The site on the alpha subunit of transcription initiation factor IIF from flowering plants (Mesangiospermae) posed a mixed chemical problem. Nonpolar patches lay among lysines, arginines and small polar side chains, so a binder had to cover greasy surface while accommodating the charges around it.

Target sequence: MPPRGTQSSSRPGSTSGTPSSRAGSTSAAGPVTEEEIRAVLLQNAPVTTQDLVAKFKARLKSPEDKNAFAAILRRISKIQKTNGPNYVVLRDK

Starting 90-residue minibinder: DSKELADEFFNFLNSSLSKSARRRFLRRNRRRVKREIRRLEQQGVPPDSDMLILLKFQLKLIEEIQEYGDEVLEEVHHKYEIYYYAFLNN

A model of the two together, with the target as the first chain:
Amino acid sequence: MPPRGTQSSSRPGSTSGTPSSRAGSTSAAGPVTEEEIRAVLLQNAPVTTQDLVAKFKARLKSPEDKNAFAAILRRISKIQKTNGPNYVVLRDK
Amino acid sequence: DSKELADEFFNFLNSSLSKSARRRFLRRNRRRVKREIRRLEQQGVPPDSDMLILLKFQLKLIEEIQEYGDEVLEEVHHKYEIYYYAFLNN
């Protein structure tokens, strides 16, 4: 009879509370997130660089917000050149 | 003017020039961008203005191409196009 009681599996509630999935429930129009950019690139392909920036323009007011947005795009996307406008595609690893 | 310099660099990055034509463009554009930055600063344009930020970024990227050569062109193009539309959108 191994059960010395303290079955630690009995620590249920600890924690977790989970509502961590609700941590962003206030859909504040804050800085643009990587997930939002990925969603647009997946749902609206093909997307030109100009249209992508325009879609987030209301959230790109300060230079800091613009710089953060650009940094994310450089990390997750690349340009696909065409004879007309250039398109942004996820580069992905 | 400032917008024309940015448009010229944007078009340069989208173009297919010979190596010598690229070197000539970069020398000329760099000189003109430096002069324009100085002009705007002498006029009292704030350092956080979108145009000054874009021009200074353009100057940095021109100098990277001149230092590291054509192998950085694709990375420079990607960086600049995002900034061009984010900062120069009037």
């Amino acid at each position: 009879m191994p059960p010395r009681g303290t079955q630690s599996s009995s620590r249920p509630g600890s924690t977790s509370g989970t509502p961590s999935s609700r941590a962003g429930s206030t859909s504040a129009a804050g800085p643009v997130t990587e997930e939002e950019i990925r969603a647009v690139l997946l749902q609206n392909a093909p997307v030109t660089t100009q249209d992508l920036v325009a879609k987030f323009k209301a959230r790109l007011k300060s230079p800091e917000d613009k710089n953060a947005f650009a940094a994310i795009l450089r990390r997750i996307s690349k340009i696909q050149k065409t004879n007309g406008p250039n398109y942004v595609v996820l580069r992905d690893k | 003017d400032s917008k024309e310099l940015a448009d010229e660099f944007f078009n340069f990055l989208n173009s297919s020039l010979s190596k010598s034509a690229r070197r000539r463009f970069l020398r000329r554009n760099r000189r003109r961008v430096k002069r324009e930055i100085r002009r705007l600063e002498q006029q009292g344009v704030p350092p956080d203005s979108d145009m000054l930020i874009l021009l200074k970024f353009q100057l940095k990227l021109i100098e990277e191409i001149q230092e590291y050569g054509d192998e950085v062109l694709e990375e420079v193009h990607h960086k600049y196009e995002i900034y061009y539309y984010a900062f120069l959108n009037n």

All structures and binding shifts here were computed, and none was checked by experiment.

## Step 1: H78Y and N89Y

The predicted consequence of H78Y and N89Y was weakened binding. The binder's His78, in helix 4, had lain against target Arg74, Ser77, Lys78 and Ile79, hydrogen bonding to both the side chain and backbone of Ser77. Tyrosine kept the packing but traded that backbone bond for one to target Leu73, perhaps because the longer ring reached differently. In the binder's tail, Tyr89 lost a glancing contact with target Lys57. Neither change was kept.

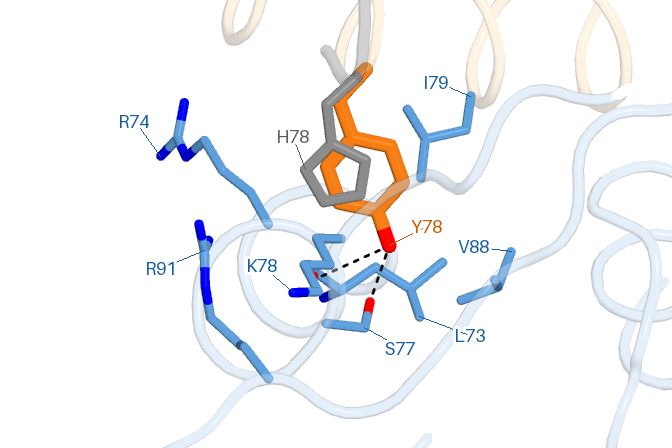
H78Y near target Leu73, Arg74, Ser77, Lys78 and Ile79, with the old side chain gray, the new one orange and target residues blue. The close-ups each come from a single predicted structure, whose polar contacts are dashed; some don't hold up in repeat predictions, and the text doesn't count them.

## Step 2: D50S and I53K

Predicted binding with D50S and I53K worsened sharply. In binder helix 3, Asp50 had formed a salt bridge with target Lys66, and Ile53 had rested on target Pro63. The variant could not be placed reliably, but swapping an acid and a hydrophobe for a serine and a positive charge plausibly suited this corner poorly.

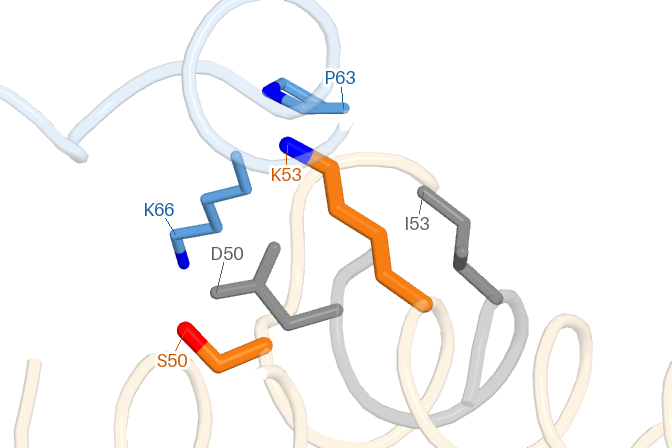
D50S and I53K beside target Pro63 and Lys66.

## Step 3: K79Q and F87Q

K79Q and F87Q yielded a binder expected to grip far less firmly than the best design so far. Binder Gln79 still touched target Arg74, without lysine's like charge. However, binder Phe87 had covered target Pro63 and Lys66, whereas glutamine offered only a hydrogen bond to Lys66. Binder Ile53 and Tyr83 also lost packing, so reduced nonpolar cover seemed the likelier cause.

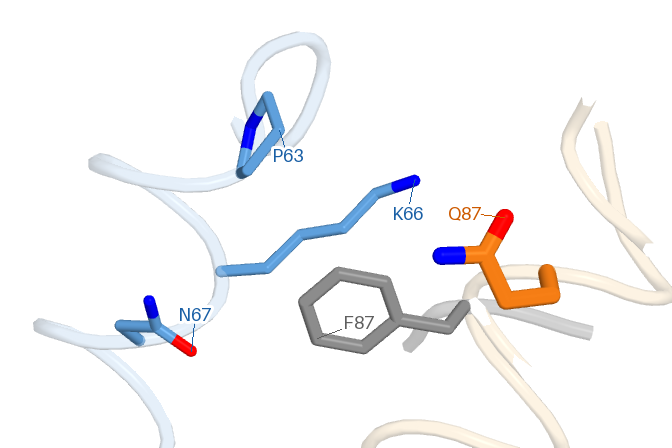
F87Q beside target Pro63, Lys66 and Asn67.

## Step 4: A86G and F87L

The modelled consequence of A86G and F87L was greatly weakened binding. Both binder residues had leaned on target Lys66, and Phe87 on Pro63 too. No trustworthy pose emerged, though glycine may have loosened the end of helix 4 while leucine supplied less surface than the ring.

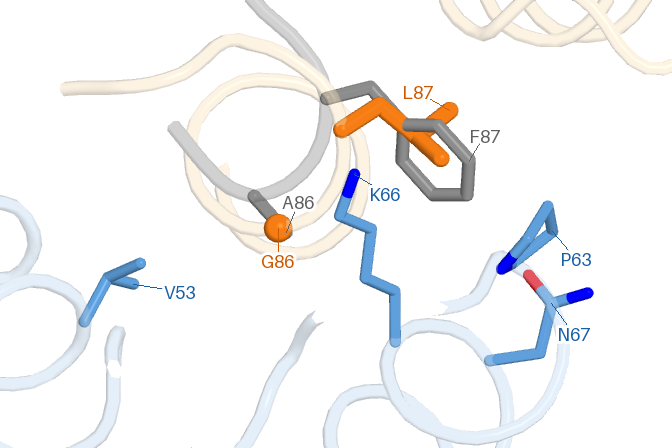
A86G and F87L, laid onto the earlier design's pose, near target Val53, Pro63, Lys66 and Asn67.

## Step 5: K79R and F87W

Computed binding with K79R and F87W worsened. Binder Trp87 retained the packing against target Pro63 and Lys66, while binder Arg79 still put a positive charge beside target Arg74. Binder His77 lost its hydrogen bond to target Asn86, but the contacts did not clearly identify a cause.

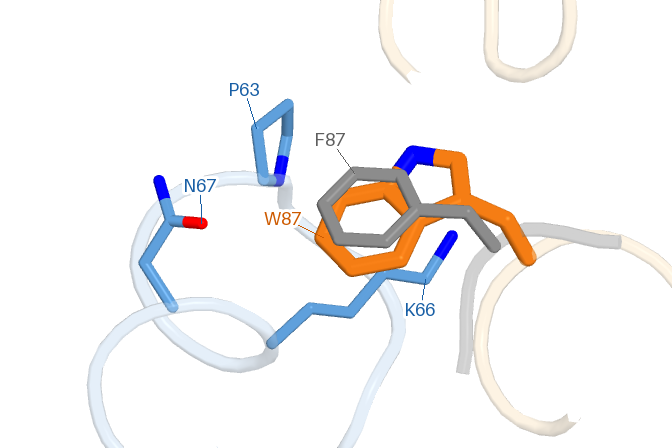
F87W beside target Pro63, Lys66 and Asn67.

## Step 6: D1S and F57M

D1S and F57M yielded a binder predicted to grip more firmly, and it became the best design so far. Neither the binder's first residue nor position 57 in helix 3 made steady target contact, before or after. New backbone hydrogen bonds linked binder Tyr85 to target Lys57 and binder Ala86 to target Lys66, suggesting an indirect effect on how helix 4 sat.

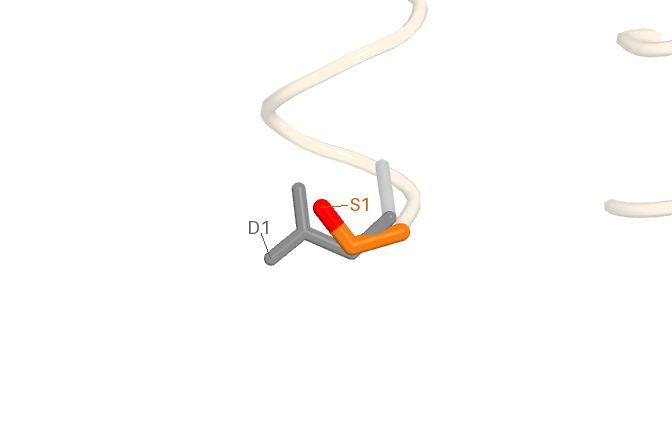
D1S, with no target residue close enough to draw.

## Step 7: E75D and H78N

The expected consequence of E75D and H78N was weakened binding. Binder Asp75 preserved the salt bridge to target Arg74. Binder Asn78, however, gave up histidine's bonds to target Leu73 and Ser77 and its packing on Ser77 and Lys78, engaging only target Ile79. The small amide probably filled this spot less well.

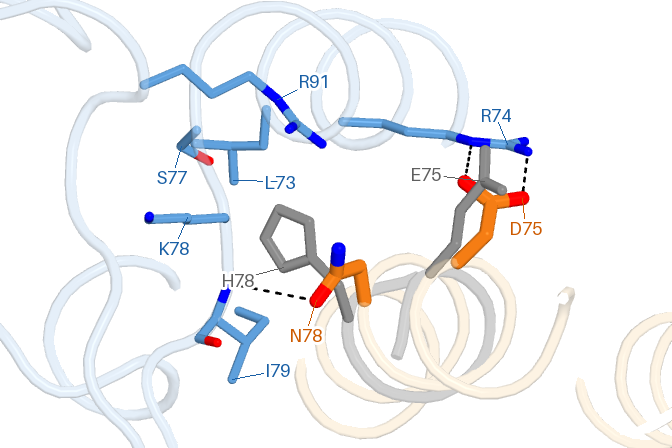
E75D and H78N near target Arg74, Ser77, Lys78, Ile79 and Arg91.

## Step 8: I53V and Y85S

Predicted binding with I53V and Y85S fell steeply. Binder Val53 still reached target Pro63. Binder Tyr85 had spread across target Thr49, Gln50 and Val53, but serine touched only the valine, and both backbone bonds from step 6 disappeared. Losing the broad aromatic face was the more plausible explanation.

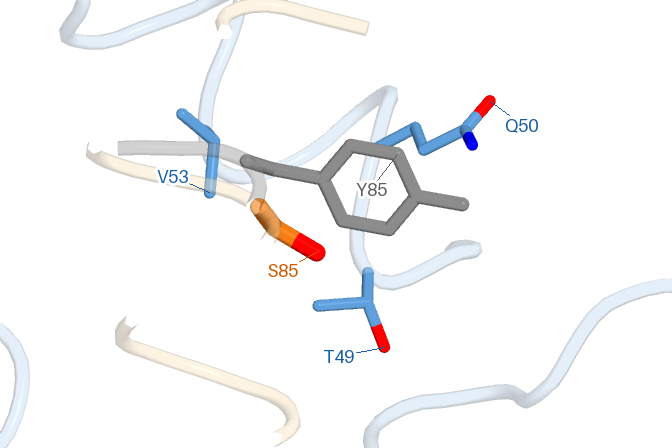
Y85S beside target Thr49, Gln50 and Val53.

## Step 9: N14A and E75Y

N14A and E75Y yielded a binder modelled to grip much less firmly. In binder helix 1, alanine could not make Asn14's hydrogen bond to target Asn86. Binder Tyr75 packed against target Arg74 and hydrogen bonded to it, but the salt bridge was gone. Either polar loss could have mattered.

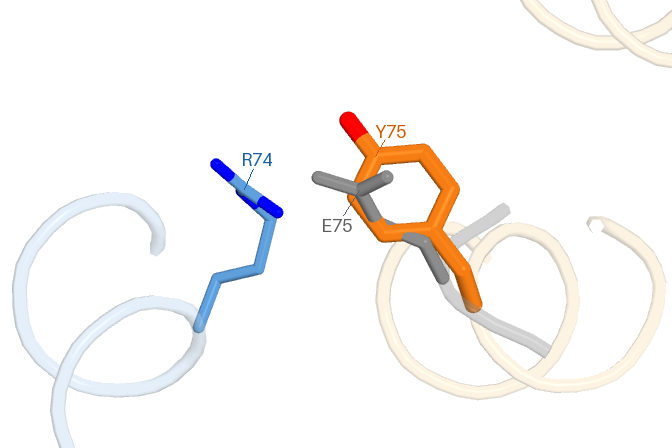
E75Y beside target Arg74.

## Step 10: D50Q and H78E

The computed consequence of D50Q and H78E was much weaker binding. Binder Gln50 reduced the salt bridge with target Lys66 to a hydrogen bond. Binder Glu78 found a salt bridge with target Arg91 but abandoned target Leu73, Ser77 and Lys78, and binder His77 lost contacts too. The new charge pair apparently could not cover those losses.

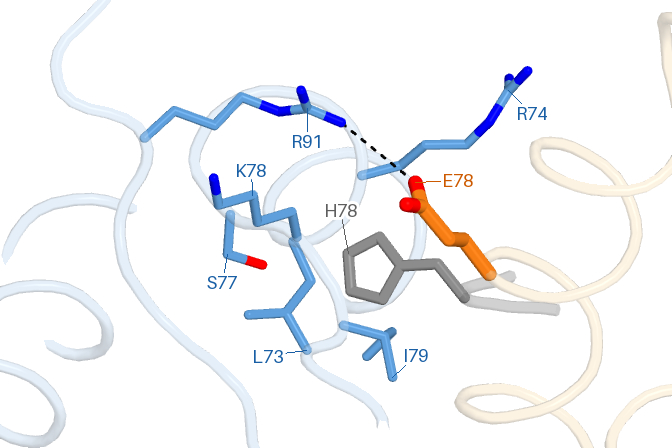
H78E near target Ser77, Lys78, Ile79 and Arg91.

## Step 11: Q42R and D48N

Predicted binding with Q42R and D48N improved, and both were carried forward. Binder position 42, in helix 2, stayed clear of the target, and loop position 48 only grazed target Pro63 either way. Binder Glu74 gained packing against target Ile79, while binder His78 lost its bond to target Leu73. These shifts did not readily explain the gain.

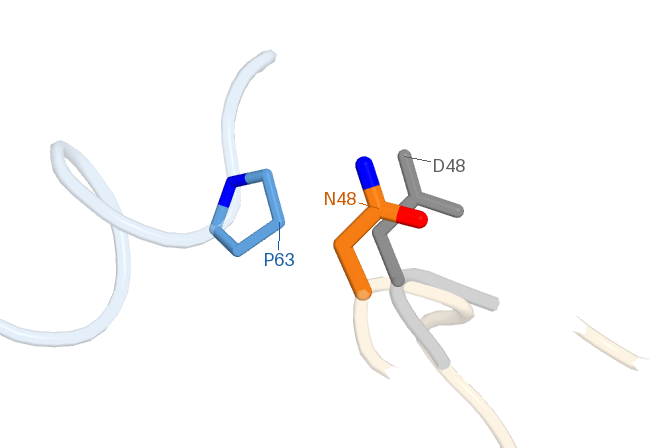
D48N near target Pro63.

## Step 12: E81K and Y85A

E81K and Y85A yielded a binder expected to grip far less firmly, with no dependable pose. Binder Glu81 had hydrogen bonded to target Thr49 and Asn86, beside the patch covered by binder Tyr85. Removing that ring echoed step 8, although the charge reversal could also have contributed.

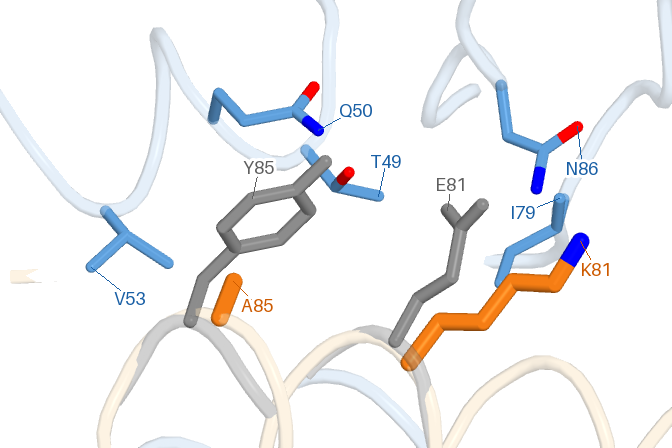
E81K and Y85A near target Thr49, Gln50, Val53, Ile79 and Asn86.

## Step 13: E74D and K79I

The predicted consequence of E74D and K79I was strengthened binding, giving a new best design so far. Binder Asp74 left target Ile79 and formed a salt bridge with target Lys81. Binder Ile79 kept the packing against target Arg74 without lysine's repulsion. Together these apparently outweighed the hydrogen bonds to target Asn86 lost by binder His77 and Glu81.

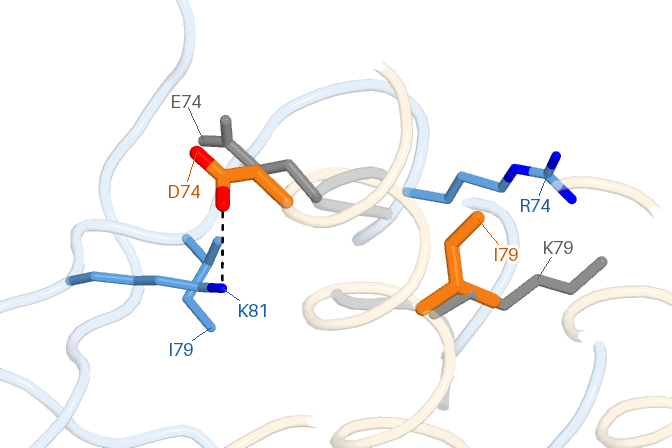
E74D and K79I near target Arg74, Ile79 and Lys81.

## Step 14: D50E and E81L

Modelled binding with D50E and E81L held about level, and the pair was not adopted. Binder Glu50 maintained the salt bridge to target Lys66, suggesting that charge mattered more than length. Binder Leu81 still lay against target Thr49, without the hydrogen bond.

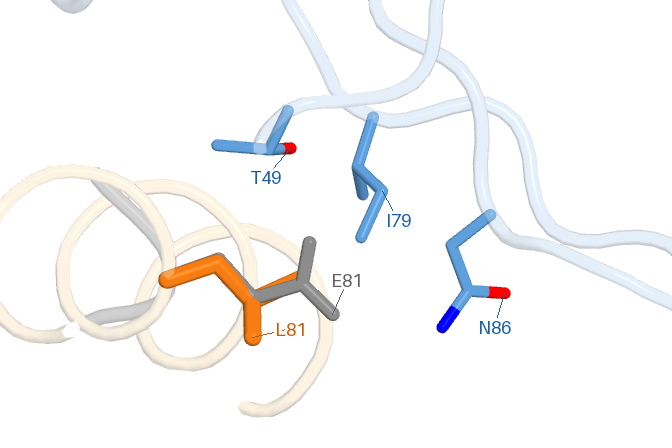
E81L near target Thr49, Ile79 and Asn86.

## Step 15: N48S and E81D

N48S and E81D yielded a binder predicted to grip about as firmly as the best design so far, which stayed in place. Binder Ser48 still just brushed target Pro63. Like leucine, binder Asp81 touched target Thr49 without hydrogen bonding, so that bond looked dispensable.

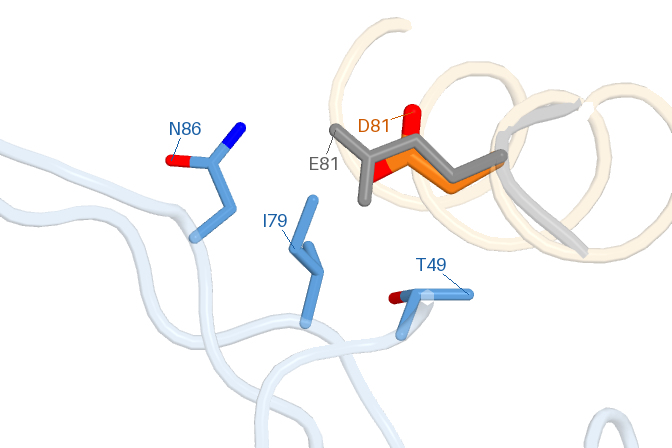
E81D near target Thr49, Ile79 and Asn86.

## Step 16: N48Q and I79D

The expected consequence of N48Q and I79D was greatly weakened binding. Binder Gln48 lost a marginal contact. Binder Asp79 might have paired with target Arg74, yet it made no steady contact, and binder Asp74 stopped packing against target Lys81. Position 79 seemed to need enough carbon to lie along the arginine.

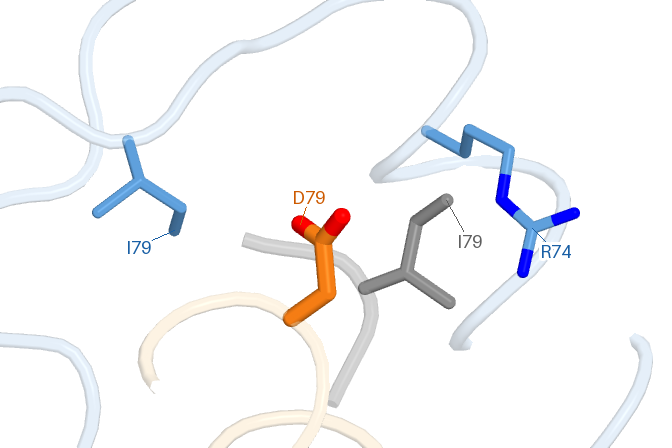
I79D near target Arg74 and Ile79.

## Step 17: H78Q and F87Y

Computed binding with H78Q and F87Y worsened greatly. Binder Gln78 kept the hydrogen bonds to target Ser77 and added one to Leu73, but lost packing against Ser77 and Ile79. Binder Tyr87 touched target Lys66 but no longer Pro63. Restored hydrogen bonds to target Asn86 evidently did not compensate for the poorer packing.

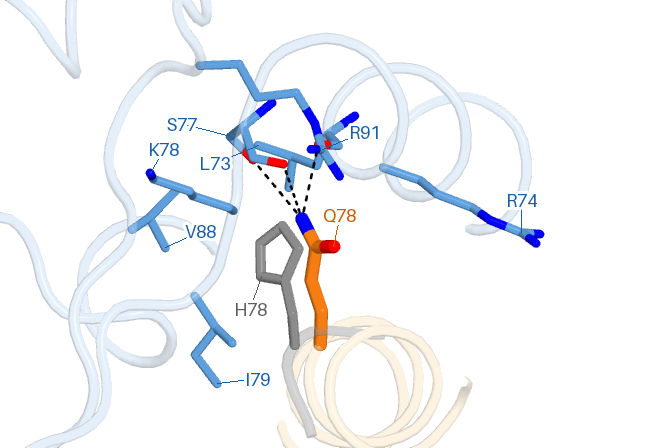
H78Q near target Leu73, Ser77, Lys78 and Ile79.

## What the predictions favored

The overall best came from step 13 and carried D1S, Q42R, D48N, F57M, E74D and K79I. It had a confidently modelled interface and was predicted to bind far better than the start.

Final sequence: SSKELADEFFNFLNSSLSKSARRRFLRRNRRRVKREIRRLERQGVPPNSDMLILLKMQLKLIEEIQEYGDEVLDEVHHIYEIYYYAFLNN

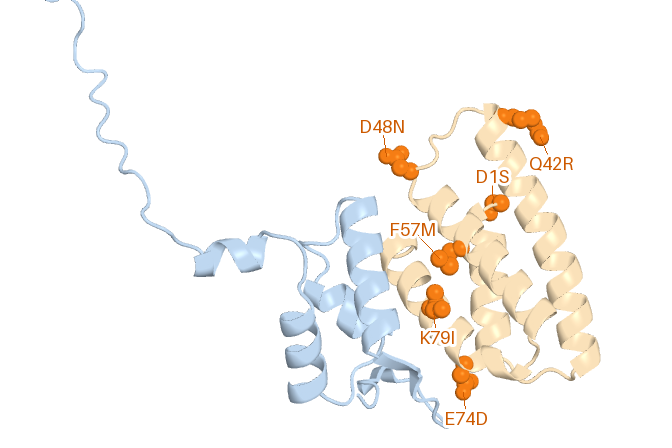
The final complex, with the target pale blue, the binder pale orange and side chains differing from the start as orange spheres.

Changes came in pairs, so individual preferences remained inferences. Binder helix 4 carried most of the interface. The predictions favored His78 for combined packing and hydrogen bonding around target Ser77, Tyr85 across target Thr49, Gln50 and Val53, and Phe87 over target Pro63 and Lys66. Binder Ile82 and Tyr83, never varied, covered the area around target Ala70.

Around that core, the models favored binder acids at 50 and 74, facing target Lys66 and Lys81, probably another at 75, and nonpolar side chains at 53 and 79. Binder position 81 accepted leucine or aspartate. The things to avoid were shrinking or polarizing the aromatic contacts, replacing His78, putting a charge at binder position 79, and giving up packing for extra hydrogen bonds.